Remodelling a nanobody against a DUF6894 family protein

The surface covered by the nanobody lay across strands, a loop and a neighbouring helix of a DUF6894 family protein from Mesorhizobium liriopis. It mixed hydrophobic side chains with acidic and basic ones. All structures and binding changes described here were computed, not measured in the laboratory.

Target sequence: MPRYFFSEFFNGGRVIDDVGKECASDADARREAVEALVPAALKANADLAGKGAYSIHVTDETGRVLFIATLSVFPLDQETTNA

Starting nanobody: QVQLVESGGGLVQAGDSLRLSCAASGRIESDYVMAWFRQAPGKEREFVAAIEWSGDDTYYADSVRGRFTISKDNAKNTVNLRMNSLKSEDTAIYYCAAGENTGLRARFRPENFDYWGQGTQVTVSS

In silico complex, binder last:
Amino acid sequence: MPRYFFSEFFNGGRVIDDVGKECASDADARREAVEALVPAALKANADLAGKGAYSIHVTDETGRVLFIATLSVFPLDQETTNA
Amino acid sequence: QVQLVESGGGLVQAGDSLRLSCAASGRIESDYVMAWFRQAPGKEREFVAAIEWSGDDTYYADSVRGRFTISKDNAKNTVNLRMNSLKSEDTAIYYCAAGENTGLRARFRPENFDYWGQGTQVTVSS
């Protein structure tokens, strides 16, 4: 089965996946990234209380990025233009 | 609470095989990952292999891929590492570890594992 790498990117850091996971297809790797997105963002301690973004980049064995899953968080009560 | 105890380490010759075992006391949650790490003198603890507790998904560091095989027995609460074609570079203390599979980073870094054994020494002479 093809092997995919799931590296994490967020404000203040990155975590590179150099081990990877064998998935049956690109679609399975994409599903893995989407399912991991929220739990991984919370664990990464990204600055999501402010305006922040957390991304998982799925790459193949050559390092080519196949797709990106991104979570962005915006506070609900920031309605002013002076932010 | 989970306690982990490794066994099976020893002194072997290059090219030999060895089987490590990790016995867990207490309940391992279904969403846990069980892993082997190793630490050579003067080096940081590094990932070797992992297996998801509720499935069959396995992971290996490139340095051991094709030579080592991780396996588990959920009923006996054990995880095993079969090490074939051992090299002097495999000399290290081998640690069993357990942690929640709550994010991708838990698969690959020691700080993401909650429970650790005391380690078992593997020495490979040339």

Residues are numbered sequentially along each chain, not by an antibody scheme. In the starting model, CDR3 placed Leu104 against target Phe6, Glu8, Ala36 and Ile56, Phe108 against target Val19, and Arg109 against target Val15. CDR2 residues Asp57 and Tyr59 met target Lys21, while framework residues Phe47, Asp62 and Arg65 between them covered target Arg3 and Val19. Each step mutated the parent, meaning the best design so far, and was judged against it.

The first step changed phenylalanine 113 to tyrosine, at a CDR3 position with no steady target contact. The binder with this mutation was predicted to underperform the parent. It could not be placed reliably on the target, so no contacts explained the cost of the added hydroxyl, and phenylalanine stayed.

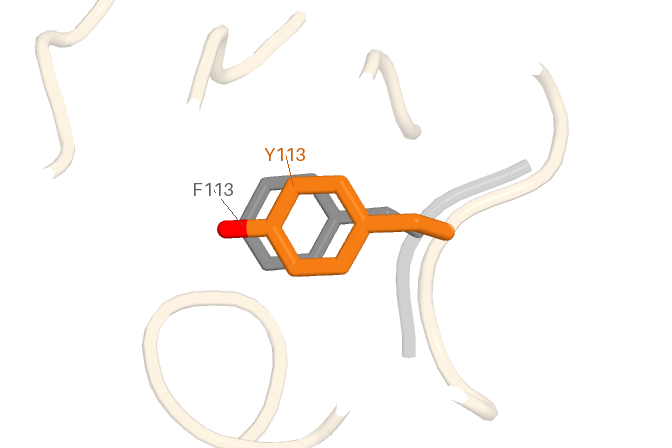
Phenylalanine 113 to tyrosine, with the old side chain gray and the new one orange; target residues, blue in these close-ups, are here too distant to appear. In every panel, a dashed line is a polar contact in that particular model; the text goes by what most predictions agree on, which may be fewer bonds.

Arginine 105 to proline altered another CDR3 residue that lacked a steady partner. In the model, this appeared to boost binding, and it was kept. Pro105 lay against target Asp17, Val19 and Gly20, although binder Phe108 loosened its hold on Val19. The compact ring probably fitted this target loop while restraining the backbone of CDR3.

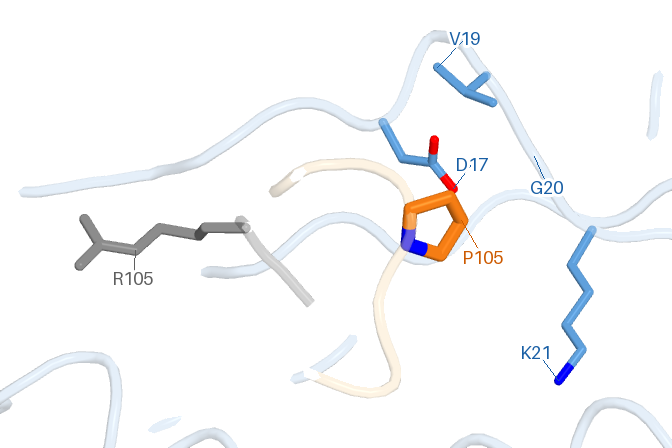
Arginine 105 to proline, with the old binder overlaid on the new pose beside target Asp17, Val19, Gly20 and Lys21.

The next step combined asparagine 101 to tyrosine with threonine 102 to tryptophan, both in CDR3. Asn101 had no lasting contact, and Thr102 only grazed target Lys43. The variant's predicted affinity was higher than the parent's, and both mutations were carried forward. Tyr101 found no partner, but Trp102 covered target Pro39, Ala40 and Lys43, and binder Glu52 gained a salt bridge to target Lys21. A broad ring plausibly suited the helix surface, though neither mutation could be credited alone.

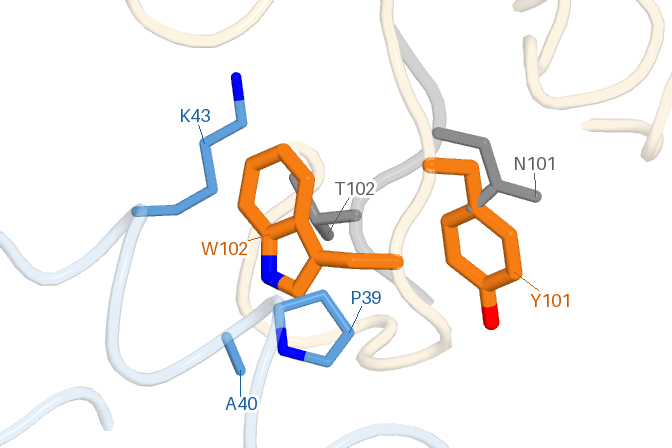
Asparagine 101 to tyrosine and threonine 102 to tryptophan, with target Pro39, Ala40 and Lys43.

Alanine 106 to glycine removed the methyl group from a CDR3 residue resting on target Asp17. Computed binding improved, and this variant became the parent. Gly106 made a backbone hydrogen bond to Asp17, while binder Trp102 and Leu104 lost contact with target Pro39 and Ala40, respectively. Glycine's small size and conformational freedom may have let the backbone turn toward the aspartate.

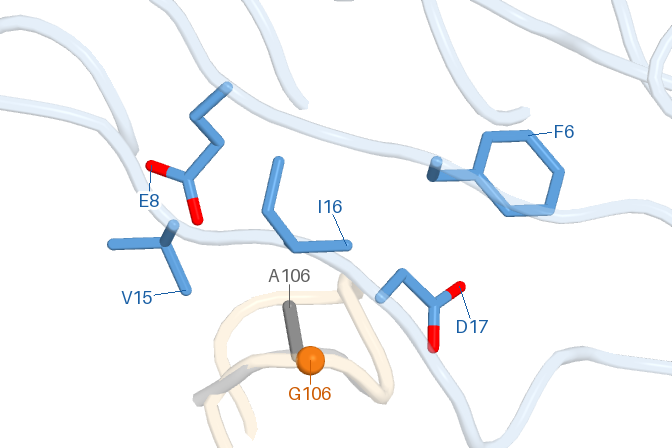
Alanine 106 to glycine, with target Phe6, Glu8, Val15, Ile16 and Asp17.

Leucine 104 to phenylalanine enlarged the side chain seated among target Phe6, Glu8, Ala36 and Ile56. This binder was expected to bind less well than the parent and was set aside. The ring touched the same residues, but binder Arg109 lost a hydrogen bond to the backbone of target Ile16. Accommodating a rigid ring may have displaced the rest of CDR3.

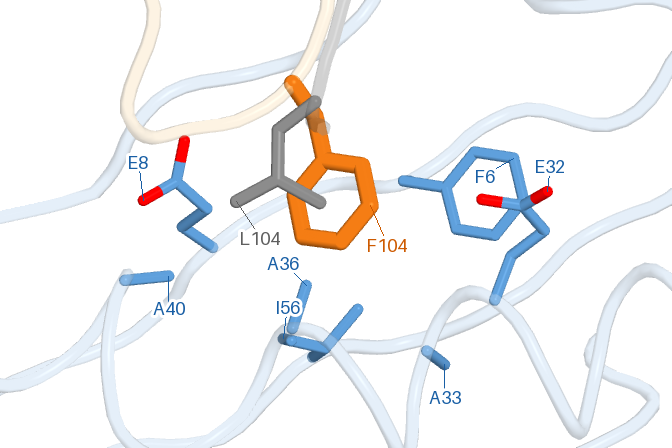
Leucine 104 to phenylalanine, among target residues including Phe6, Glu8, Ala36 and Ile56.

Arginine 107 to methionine replaced a CDR3 residue that formed a salt bridge with target Glu8 and leaned on target Val15. The prediction suggested compromised binding, so arginine remained. Met107 held no steady contact and the Gly106 hydrogen bond disappeared, although binder Trp102 and Leu104 regained target Pro39 and Ala40. The charge pair probably anchored this stretch in a way that a neutral chain could not.

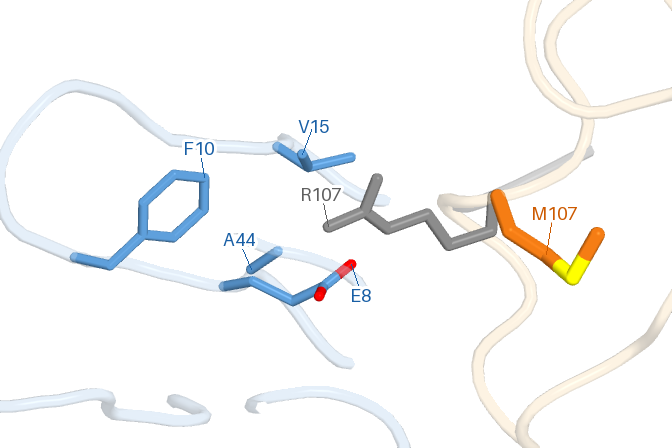
Arginine 107 to methionine, with target Glu8, Phe10, Val15 and Ala44.

In CDR2, tyrosine 59 to arginine exchanged a ring that lay on target Val19 and Lys21. Modelled affinity was far lower than the parent's, and the mutation was dropped. No dependable pose emerged, so the cause was uncertain, but losing the ring and bringing a positive charge near Lys21 could both have contributed.

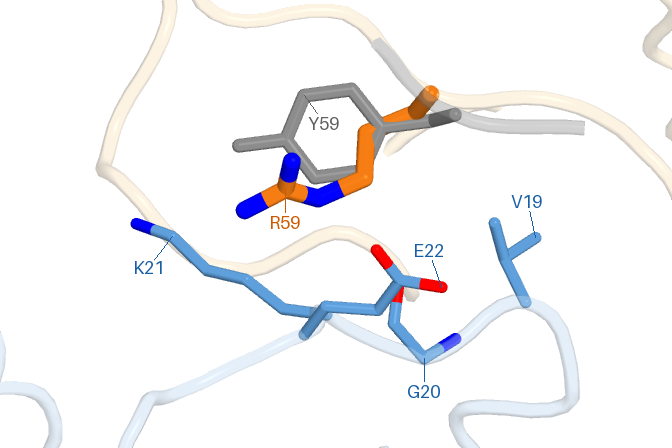
Tyrosine 59 to arginine, with target Val19, Gly20, Lys21 and Glu22.

Proline 105 to arginine restored the original residue where the ring had met target Asp17, Val19 and Gly20. Predicted binding worsened sharply, and proline was retained. Arg105 now reached target Phe6, Val19 and Lys21, bringing its charge close to that of the lysine. The binder's Glu52 salt bridge and Gly106 hydrogen bond were lost, as was the contact of Leu104 with target Phe6. Charge repulsion and a less restrained loop probably outweighed the packing gained elsewhere.

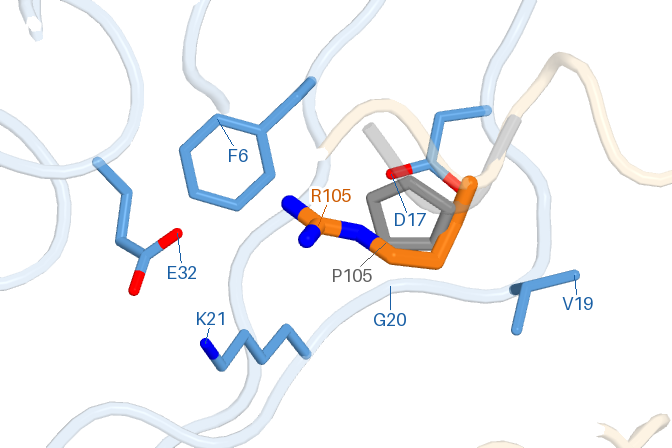
Proline 105 to arginine, with target residues including Phe6, Asp17, Val19 and Lys21.

Proline 105 to alanine put a small, neutral residue against the same target loop. The resulting binder fell short of the parent in the calculation and was not kept. Of proline's partners, Ala105 retained only Val19, while binder Leu104 picked up target Ala40. Since alanine carried no charge, proline's advantage seemed to involve its shape or rigidity as well as the absence of repulsion.

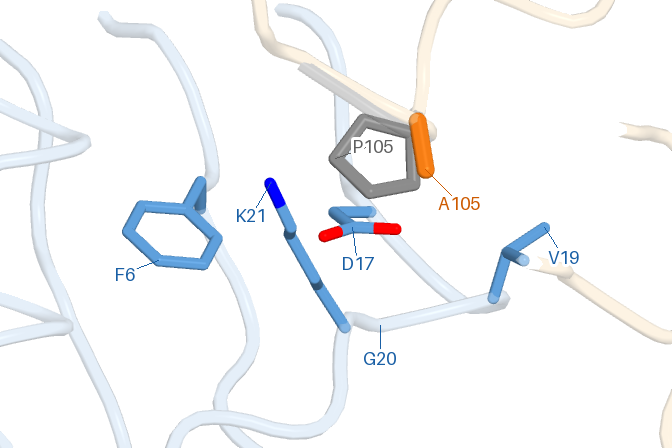
Proline 105 to alanine, with target Phe6, Asp17, Val19, Gly20 and Lys21.

Serine 54 to asparagine changed a CDR2 residue with no regular partner on the target. The mutation appeared neutral in the model, and the parent stood. Asn54 was likewise unengaged, which probably explained the tolerance, although the hydrogen bond from binder Arg109 to target Ile16 was lost.

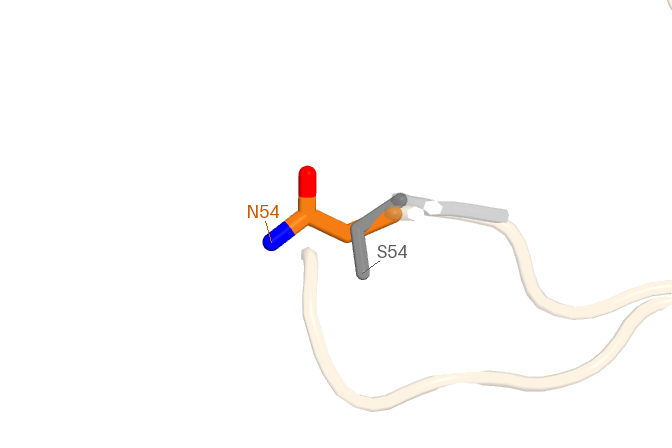
Serine 54 to asparagine, with no target residue near enough to be shown.

Tryptophan 102 to tyrosine reduced the ring resting on target Lys43. Predicted affinity was similar to the parent's, so tryptophan stayed. Tyr102 lay against target Pro39 and Lys43, suggesting that either aromatic residue could cover the hydrocarbon portion of the lysine.

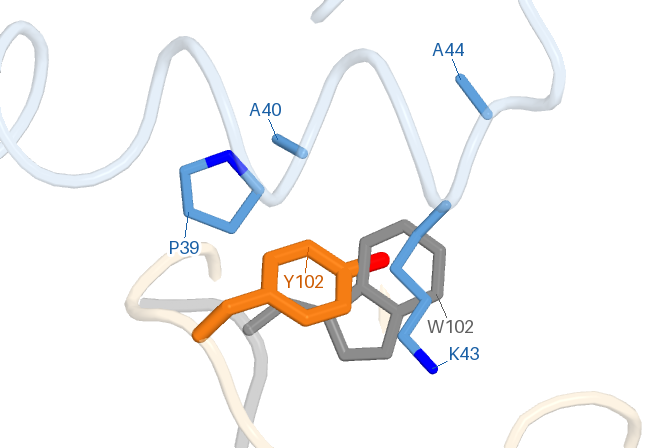
Tryptophan 102 to tyrosine, with target Pro39, Ala40, Lys43 and Ala44.

Tyrosine 59 to asparagine shortened the side chain spanning target Val19 and Lys21. Modelled binding weakened, and the variant was discarded. Asn59 merely brushed target Gly20 and Lys21. Binder Asp57 also lost its salt bridge to Lys21, and binder Arg65 its hydrogen bond to the Val19 backbone. Taken with the arginine result, this suggested that the site favored the broad packing surface of a ring.

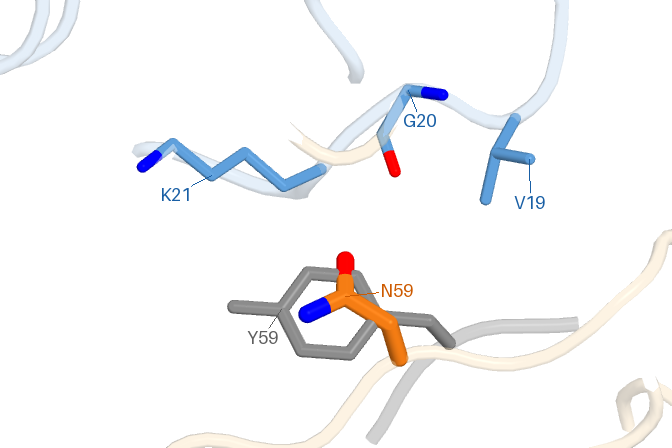
Tyrosine 59 to asparagine, with target Val19, Gly20 and Lys21.

Phenylalanine 108 to asparagine replaced a CDR3 ring that by now only skimmed target Val19. The binder with asparagine was predicted to trail the parent, which was retained. Asn108 made no steady contact and the Glu52 salt bridge was lost, although binder Tyr101 gained a backbone hydrogen bond to target Lys43 and Pro105 reached target Phe6. Phenylalanine may have supported the shape of CDR3 while contributing little directly.

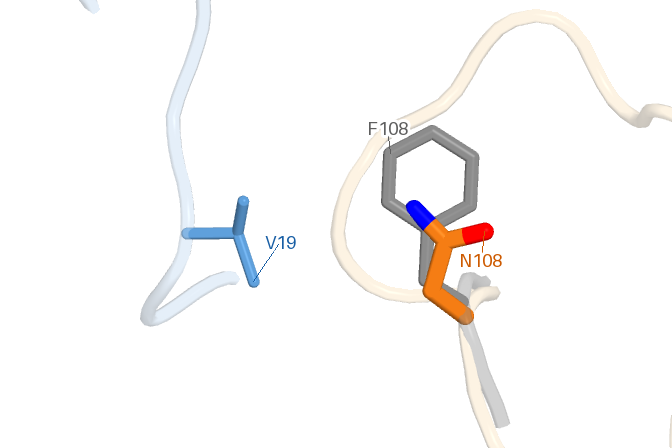
Phenylalanine 108 to asparagine, with target Val19.

Arginine 109 to aspartate reversed the charge of the residue hydrogen bonded to the backbone of target Ile16. According to the calculation, this impaired binding, and it was not adopted. Asp109 had no lasting contact, though binder Leu104 gained target Ala40. A short acidic side chain probably could not replace a long hydrogen bond donor. That bond had vanished without penalty in the Asn54 variant, however, so charge may also have mattered.

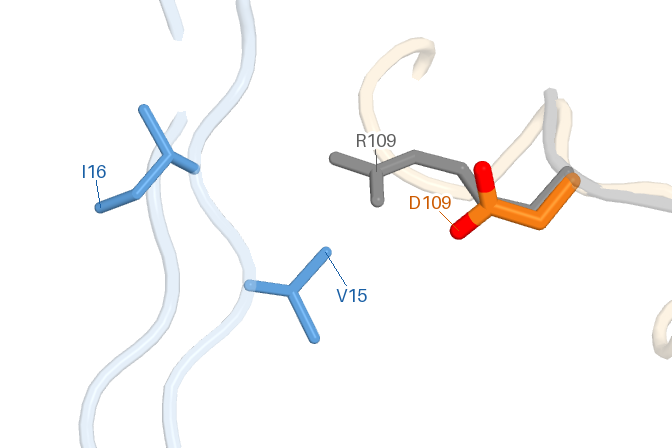
Arginine 109 to aspartate, with target Val15 and Ile16.

Another step paired glutamate 100 to tryptophan with leucine 104 to phenylalanine. In CDR3, Glu100 had formed a salt bridge with target Lys43, and Leu104 sat among target Phe6, Glu8, Ala36 and Ile56. Computed affinity was much lower than the parent's, and neither mutation was kept. Trp100 found no steady partner, Phe104 kept leucine's neighbours, and the hydrogen bonds from Gly106 and Arg109 were lost. Because Phe104 alone had cost less, replacing the glutamate probably added to the damage.

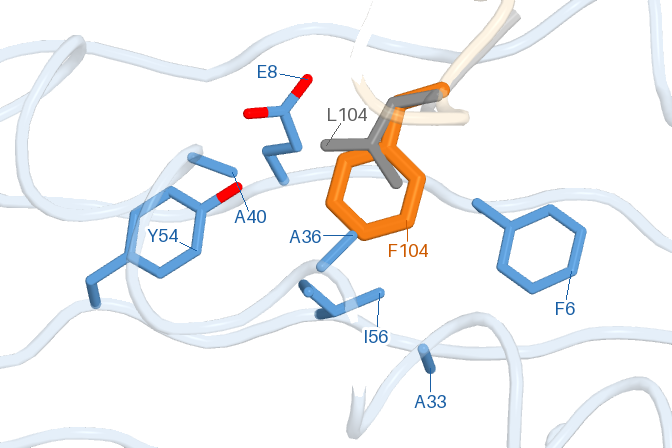
Leucine 104 to phenylalanine in the double mutant, with target residues including Phe6, Glu8, Ala36 and Ile56.

Aspartate 57 to glycine removed a CDR2 side chain that formed a salt bridge with target Lys21. Predicted binding held, and the parent was left unchanged. Gly57 made no steady contact, so this bridge seemed dispensable, perhaps because binder Glu52 also paired with the lysine.

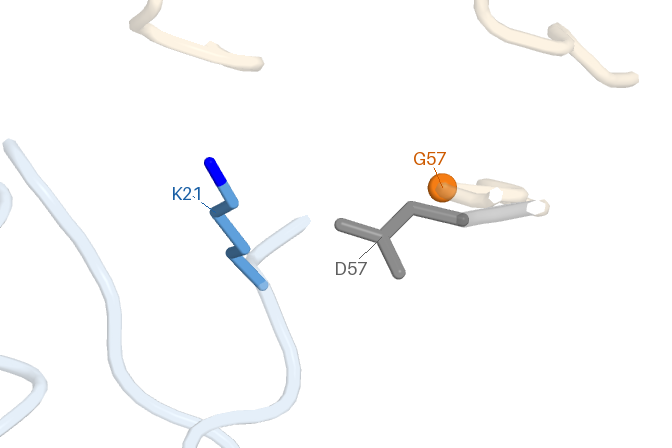
Aspartate 57 to glycine, with target Lys21.

The best design overall carried asparagine 101 to tyrosine, threonine 102 to tryptophan, arginine 105 to proline and alanine 106 to glycine. Its predicted binding was far better than that of the starting nanobody, with moderate confidence in the modelled interface.

Final nanobody: QVQLVESGGGLVQAGDSLRLSCAASGRIESDYVMAWFRQAPGKEREFVAAIEWSGDDTYYADSVRGRFTISKDNAKNTVNLRMNSLKSEDTAIYYCAAGEYWGLPGRFRPENFDYWGQGTQVTVSS

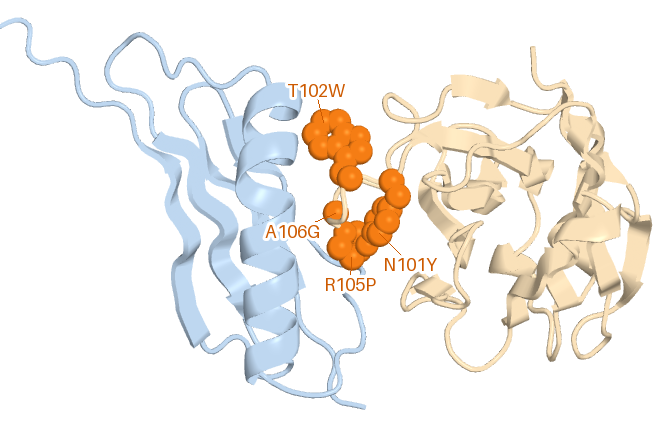
The final complex, with the target pale blue, the binder pale orange and the side chains that differ from the start as orange spheres.

Against this target, the predictions favored a CDR3 with leucine at 104 between the strands and helix, proline at 105 on the target loop, glycine at 106 beside target Asp17, and arginine at 107 paired with target Glu8. Around this core, they favored glutamate at 100 and either tryptophan or tyrosine at 102 against target Lys43, phenylalanine at 108, arginine at 109 near target Ile16, and tyrosine at 59 across target Val19 and Lys21. Binder positions 54 and 57 tolerated the mutations tried, while the framework contacts went untested. The predictions argued against positive charge near target Lys21, a bulkier ring at 104, tyrosine at 113, and trading the rings at 59 or 108 for a small polar side chain.